Designing a nanobody against Aquimarina isopentenyldiphosphate isomerase

The most distinctive residue at this site on Aquimarina isopentenyldiphosphate isomerase is an arginine, which sits on a strand beside the C-terminal helix. The structures and binding effects described here all come from computation, not measurement.

Target: MAGFFILLMADEFIDILNKDGTPTQTTALKSEAHKLGLFHKSVHLWIATPKKELIIQKRAANKDTFPDLWDVSVAGHIGAGEEAQQALIRETKEEIGIVVTKESLRFIGVRCSQKKPTLSIIDNEYQYLYIALLNLEVENCKLQREEVAELKAISIPSFEQKITKGNLTEFVPHGKDYYTLILAHINALFGS

Starting nanobody: QVQLQESGGGLVQAGGSLRLSCAVSGIDFSSEAFYWYRQAPGKQRELVAIINKNGKAYYADSAKGRFTISRDNTKNTVYLQMDNLKPEDTAVYYCNAFVRFREYWGQGTQVTVSS

Backbone model:
């Protein structure tokens, strides 16, 4: 009994990559990829506002990985056969209730991330990184509470101070180089 | 009406230098940040460097210590000085800007580094 309810909530097929990020042309369940450390694709979107703020999300307390830490505005896995921009549009609507278009998404690069967030999860990803400048108010967002505990706008100067002072313990440990790259791109949106 | 036009590419021996230029028109140059990207055959376009309006720069790891981005607000031109070039630097180099929610790209200039 109940196995069909478990499948409804959690798992999806994803495209599997070689260690160098090239396609294997095979798929696996996300749970299998995490168990075996198979390389796969994910998306990250950082949203800035015209008020020179960054939107950050706090991961829900019941997340399998990095619960209760601050993270990018929107992130998720790219499904099997799904394009990165399609995944971002889907994830943005699902996680924070906002509809974005391909034209509003600026691709800024791909990075390889290898993490072992728990003893049983090996999360090896090629992360497709995007930024967007959106006229967004946090109070108008509709959060998927299973994924997102809180959404917050943080000023760009405050974010910069956290990076330069190494005060990122409340954030997912993507690394200082990751956050520095994001800051450089976000500042450049405003000419800074 | 925004135009970005790259120049200065060419063939150079490994260890050599090139200076790329990006002439910009149709925007208030002094208020904008500018980017250099590159794309090698069969690879995704990748960031090389960013320069903000104050002249502060960010470099990708592949460029650090060898490349210098700069700008001349009197000539509305962005530069990429590339020193100690390697065969791995062979790519089309693109100038890029993001202005009022829109992205603009130049046509690109070919850099070829022979071993």
């Amino acid at each position: 009994m109940a196995g069909f309810f478990i499948l409804l909530m959690a798992d999806e097929f994803i495209d599997i990559l070689n260690k160098d990020g090239t396609p294997t042309q095979t798929t696996a369940l996300k749970s299998e990829a995490h168990k075996l450390g198979l390389f796969h694709k994910s998306v990250h979107l950082w949203i800035a506002t015209p008020k020179k703020e960054l939107i950050i999300q706090k991961r829900a307390a019941n997340k399998d990985t990095f619960p209760d830490l601050w993270d990018v505005s929107v992130a998720g896995h790219i499904g099997a056969g799904e394009e990165a921009q399609q995944a971002l549009i889907r994830e943005t609507k699902e996680e924070i209730g906002i509809v974005v278009t391909k034209e509003s998404l600026r691709f800024i690069g791909v990075r390889c991330s290898q993490k072992k967030p728990t003893l049983s999860i090996i999360d090896n990803e090629y992360q497709y990184l995007y930024i967007a400048l959106l006229n967004l108010e946090v109070e108008n967002c509709k959060l998927q509470r299973e994924e997102v505990a809180e959404l917050k706008a943080i000023s760009i100067p405050s974010f910069e101070q956290k990076i330069t002072k190494g005060n990122l313990t409340e954030f997912v440990p993507h690394g200082k180089d990751y956050y520095t790259l994001i800051l450089a791109h976000i500042n450049a949106l405003f000419g800074s | 009406q925004v135009q970005l036009q790259e120049s200065g590419g060419g063939l150079v021996q490994a260890g050599g230098s090139l200076r790329l230029s990006c002439a910009v028109s149709g925007i208030d140059f002094s208020s904008e940040a500018f980017y250099w990207y590159r794309q090698a055959p069969g690879k995704q376009r990748e960031l090389v460097a960013i320069i903000n309006k104050n002249g502060k720069a960010y470099y990708a790891d592949s460029a650090k210590g060898r490349f210098t981005i700069s700008r001349d607000n009197t000539k509305n031109t962005v530069y990429l000085q590339m020193d100690n070039l390697k065969p791995e630097d062979t790519a089309v180099y693109y100038c890029n800007a993001f202005v009022r929610f829109r992205e603009y790209w130049g046509q690109g200039t070919q850099v070829t580094v022979s071993s």

Numbering runs sequentially along each chain, not by an antibody scheme. The arginine is target R106, initially surrounded by binder Y35, N96, F98 and E103, while binder A33, L47, I50 and Y58 lie along the helix. Each variant is made from and compared with the best design so far, called the reference.

Variant 1. K56→R changes a CDR2 lysine that has no steady contact with the target. Once it is introduced, the predicted interaction strengthens greatly, and this becomes the reference. R56 forms a salt bridge with target E160, probably because its broad guanidinium group reaches the carboxylate more readily than lysine does. Binder Y35 also gains a hydrogen bond to target R106, while binder K53 loses its backbone bond to target G191.

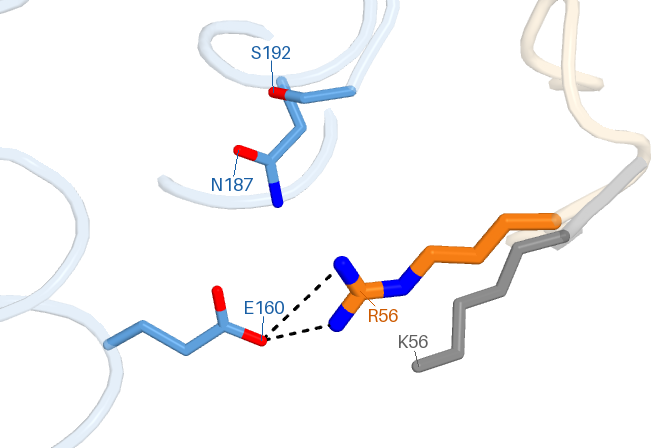
K56→R near target E160, N187 and S192, with the old side chain gray, the new one orange and target residues blue. The close-ups each come from a single predicted structure, whose polar contacts are dashed; the text goes by what most predictions agree on, which may be fewer bonds.

Variant 2. I50→V shortens a CDR2 side chain resting on target A184 and H185. In its presence, predicted binding is greatly diminished, so I50 stays. No reliable bound arrangement emerges, which suggests that the missing carbon is needed for a snug fit against the helix.

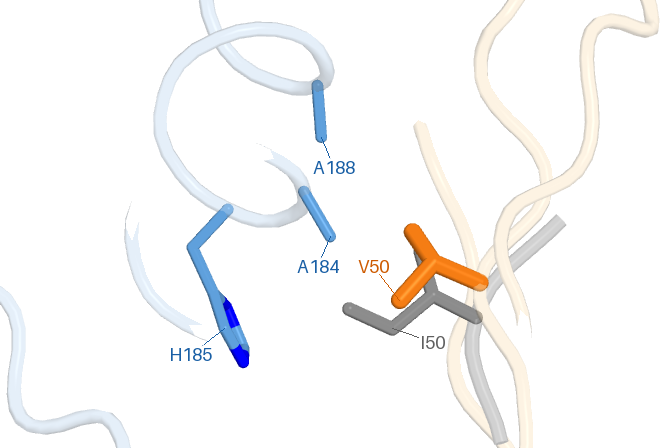
I50→V beside target A184, H185 and A188.

Variant 3. A33→E + N96→Y alters a CDR1 alanine touching target A188 and a CDR3 asparagine hydrogen-bonded to target R106. For this variant, binding is expected to deteriorate sharply, and neither substitution is kept. The binder cannot be placed with confidence. An acid against the helix or a bulky ring beside the arginine could be responsible.

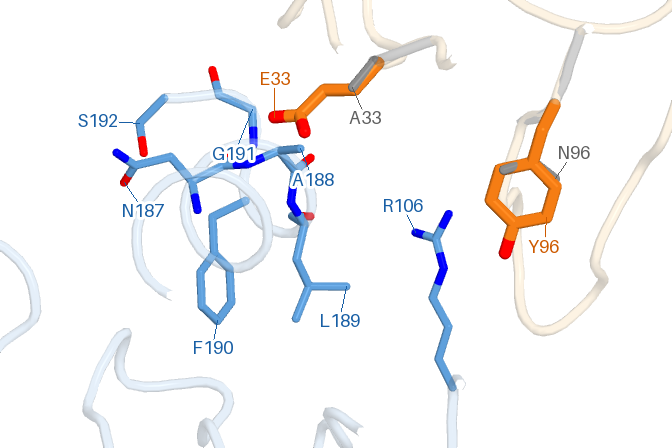
A33→E + N96→Y laid onto the reference pose, with target R106 and N187 through S192.

Variant 4. Consider Y58→F, which removes the hydroxyl from a CDR2 ring lying on target T180, L181 and A184. It worsens predicted binding and is dropped. Phenylalanine touches the same residues, so local contacts do not explain the result, although binder Y35 loses its hydrogen bond to target R106.

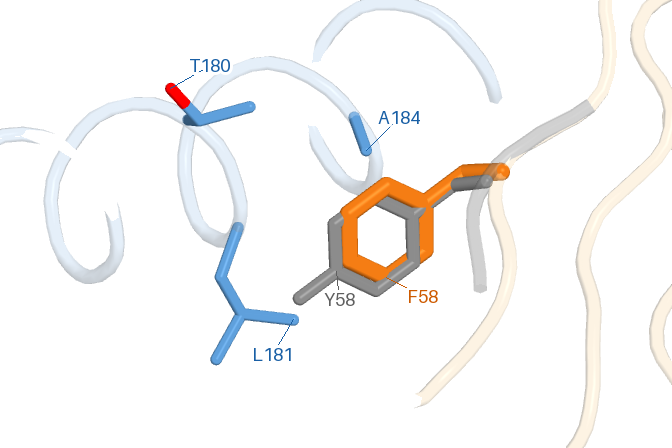
Y58→F beside target T180, L181 and A184.

Variant 5. F98→L replaces a CDR3 ring that contacts target R106 and L189. Carrying it, the modelled complex appears more stable, and it becomes the reference. L98 keeps only the R106 contact and binder Y35 loses its hydrogen bond, but binder F101 gains packing against target R106 and I131. The smaller residue may let that neighbouring ring settle in.

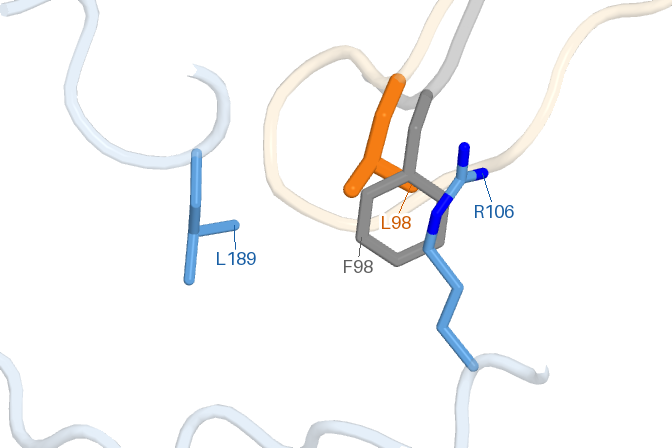
F98→L beside target R106 and L189.

Variant 6. F101→R replaces that CDR3 ring, which now covers target S104, R106, I131, A132, L133 and L189. With it introduced, the computed interaction weakens greatly, and the reference stands. Arginine packs only against L133, so in this setting it seems to give up a broad, largely nonpolar contact for little return.

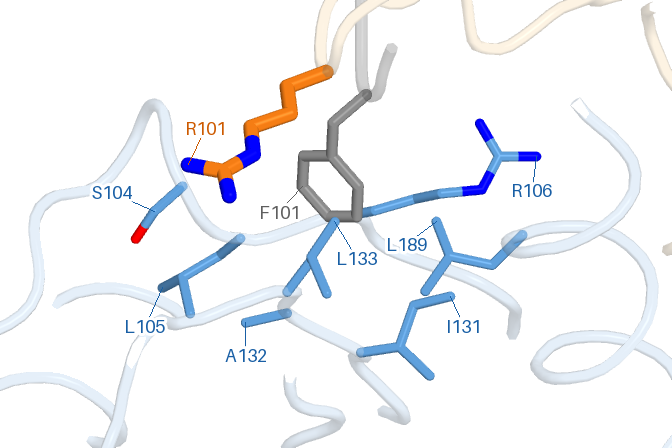
F101→R among target S104, R106, I131, L133 and L189.

Variant 7. I50→V is tried on the current reference, again trimming the residue facing target A184 and H185. Predicted binding is greatly diminished, and isoleucine is retained. There is again no convincing pose, so the change in CDR3 has apparently not relaxed the requirement here.

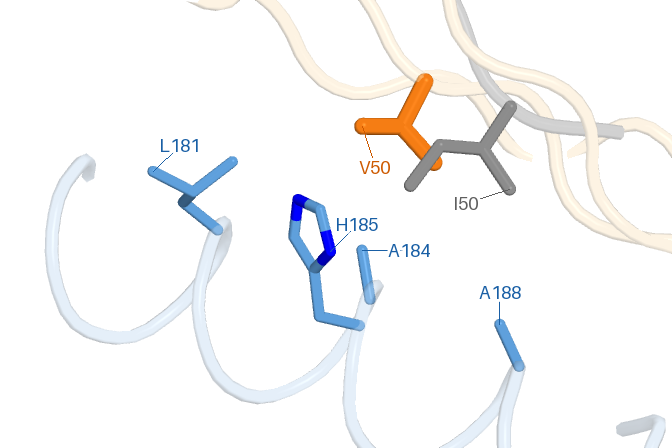
I50→V with target L181, A184, H185 and A188.

Variant 8. L98→I moves the branch point of the CDR3 side chain lying against target R106. For this variant, modelled binding deteriorates sharply, so leucine stays. I98 adds a contact with target L189, and binder A33 and K53 gain contacts with target G191, but binder F101 loses its packing against target S104, R106 and I131. Branching next to the backbone may shift the loop and unseat that ring.

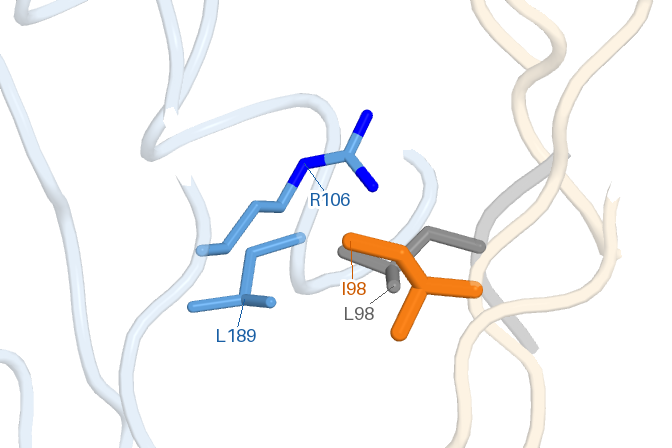
L98→I beside target R106 and L189.

Variant 9. Consider R56→M + F101→I, which replaces both the salt-bridge partner of target E160 and the ring covering the patch around target I131. It makes predicted binding far worse and is discarded. No dependable pose remains. Losing the charge and losing the flat ring could each contribute.

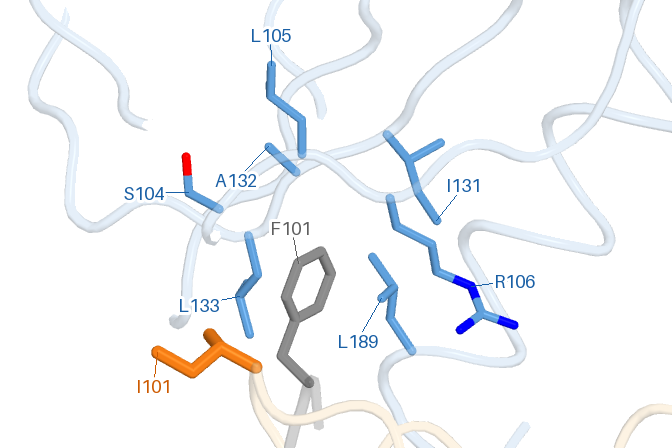
F101→I among target S104, R106, I131, L133 and L189.

Variant 10. N54→S + L98→K changes a CDR2 residue grazing target S192 and the leucine against target R106. Carrying both, the modelled complex appears far less stable than the reference, which stands. The binder's placement is uncertain. Repulsion between lysine and R106 is a plausible cause, though N54→S cannot be excluded.

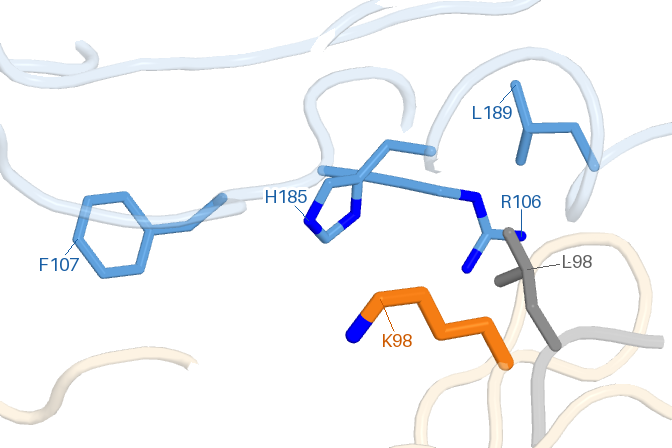
L98→K near target R106, F107, H185 and L189.

Variant 11. In N52→D + A57→I + F101→G + E103→D, the old N52 touches target S192, A57 has no steady contact, F101 covers the patch around target I131, and E103 pairs with target R106. Once all four are introduced, the predicted interaction weakens, and the set is dropped. D52 only brushes target N187 and A188, while I57 and G101 make no lasting contact. D103 keeps the salt bridge and binder Y35 regains its bond to R106, perhaps cushioning the loss of the ring.

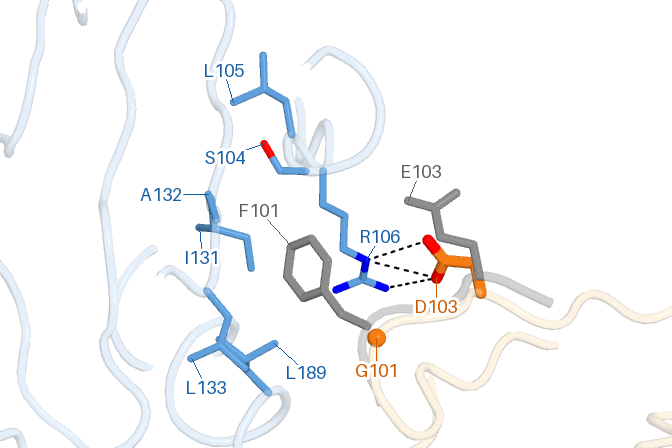
F101→G + E103→D with target S104, R106, I131, L133 and L189.

Variant 12. A33→I + Y58→V enlarges the residue facing target A188 and shrinks the one on target T180, L181 and A184. In their presence, computed binding is greatly diminished, and neither is kept. With no trustworthy pose, crowding at 33 and lost helix coverage at 58 are only candidate explanations.

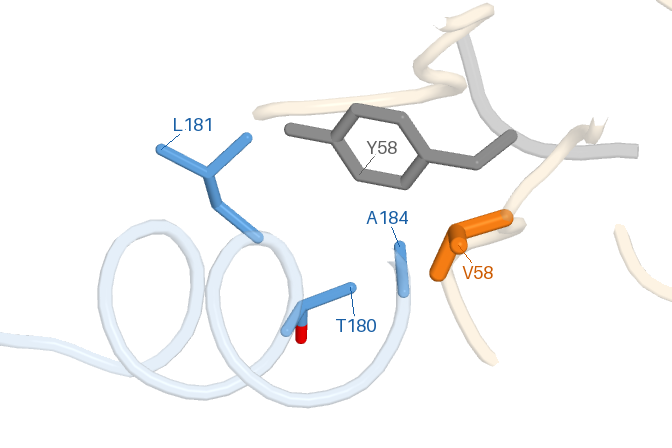
Y58→V beside target T180, L181 and A184.

Variant 13. R56→K restores lysine in place of the arginine paired with target E160. For this variant, binding is expected to deteriorate sharply, so R56 stays. Lysine scarcely reaches E160, and binder F101 loses part of its packing. As in variant 1, positive charge alone seems insufficient without arginine's reach and shape.

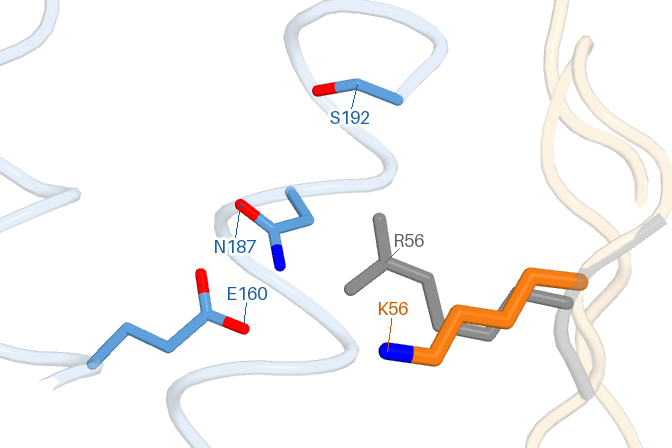
R56→K near target E160, N187 and S192.

Variant 14. Consider K53→S + E103→D, which shortens a CDR2 residue touching target G191 and the CDR3 acid paired with target R106. It improves predicted binding and becomes the reference. S53 only grazes G191, D103 keeps the salt bridge, and binder Y35 regains its hydrogen bond to R106. The shorter acid may position the arginine better, but neither substitution is tested alone.

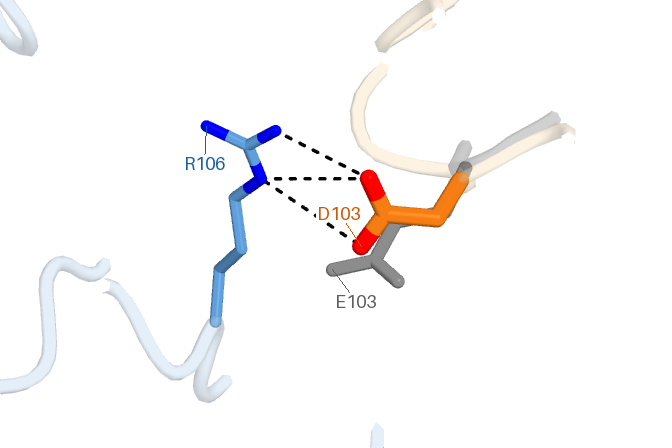
E103→D beside target R106.

Variant 15. D103→T swaps that partner of target R106 for a neutral residue. Carrying it, the modelled complex appears far less stable, and D103 stays. Threonine hardly contacts R106, and the binder loses the Y35 bond to it, the R56 bond to the target S192 backbone and the F101 contact with target I131. Binder L47 gains contact with target H185, but the missing salt bridge probably dominates.

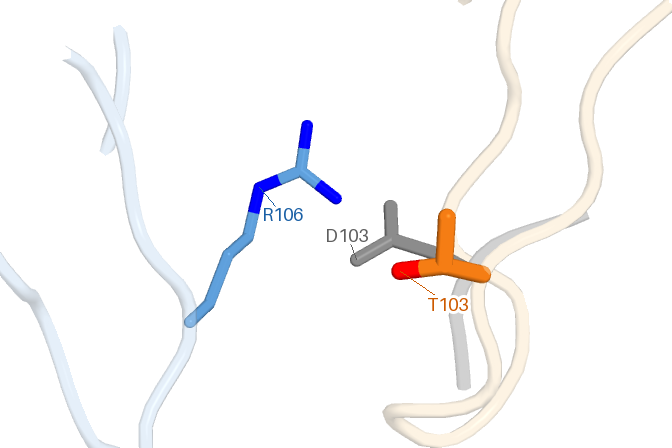
D103→T beside target R106.

Variant 16. F34→M + A57→E + L98→Y + F101→R changes two residues without steady contacts, in CDR1 and CDR2, plus the leucine on target R106 and the ring over the target I131 patch. Once they are introduced, the predicted interaction strengthens, and all four are kept. Y98 lies against target R106 and L189, R101 hydrogen-bonds to the target L133 backbone, and binder L47 meets target H185. M34 and E57 make no steady contact. Since F101→R alone is strongly unfavorable, its effect seems to depend on its companions, perhaps with Y98 replacing some of the lost aromatic packing.

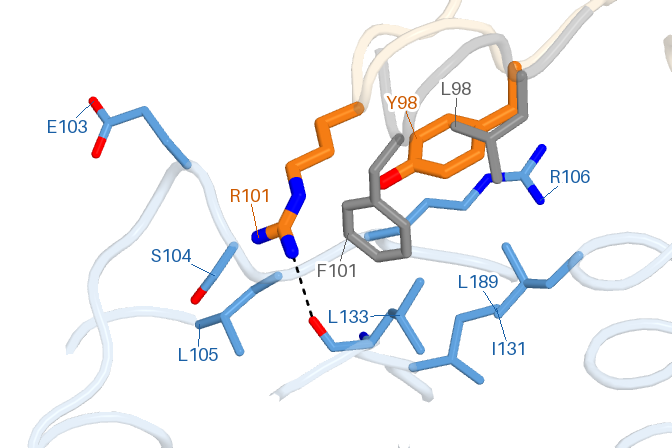
L98→Y + F101→R with target S104, R106, I131, L133 and L189.

Variant 16 is the best design overall and is predicted to bind far better than the start, with a confidently modelled interface. It carries F34→M + K53→S + K56→R + A57→E + F98→Y + F101→R + E103→D.

Final nanobody: QVQLQESGGGLVQAGGSLRLSCAVSGIDFSSEAMYWYRQAPGKQRELVAIINSNGREYYADSAKGRFTISRDNTKNTVYLQMDNLKPEDTAVYYCNAYVRRRDYWGQGTQVTVSS

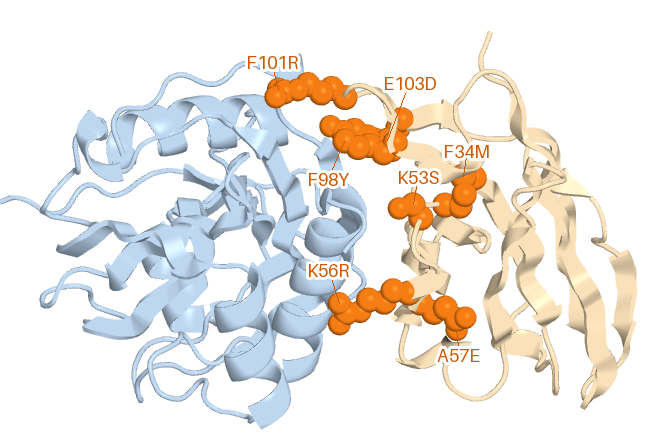
The final complex, with the target pale blue, the binder pale orange and side chains that differ from the start as orange spheres.

The predictions favor a binder that surrounds target R106 with an acid at 103, hydrogen-bond partners at Y35 and N96, and a packing side chain at 98. They also favor arginine at binder 56 to reach target E160. Along the target helix, they prefer binder I50 and Y58, with a small A33 retained, though that position is only varied in combination.

Binder positions 98 and 101 are best chosen together: leucine goes well with phenylalanine, and tyrosine with arginine in the final background. The changes to avoid are valine at 50, lysine at 56, phenylalanine at 58, isoleucine at 98, threonine at 103 and replacing F101 with arginine on its own. Several of these look conservative, yet each carries a clear predicted cost.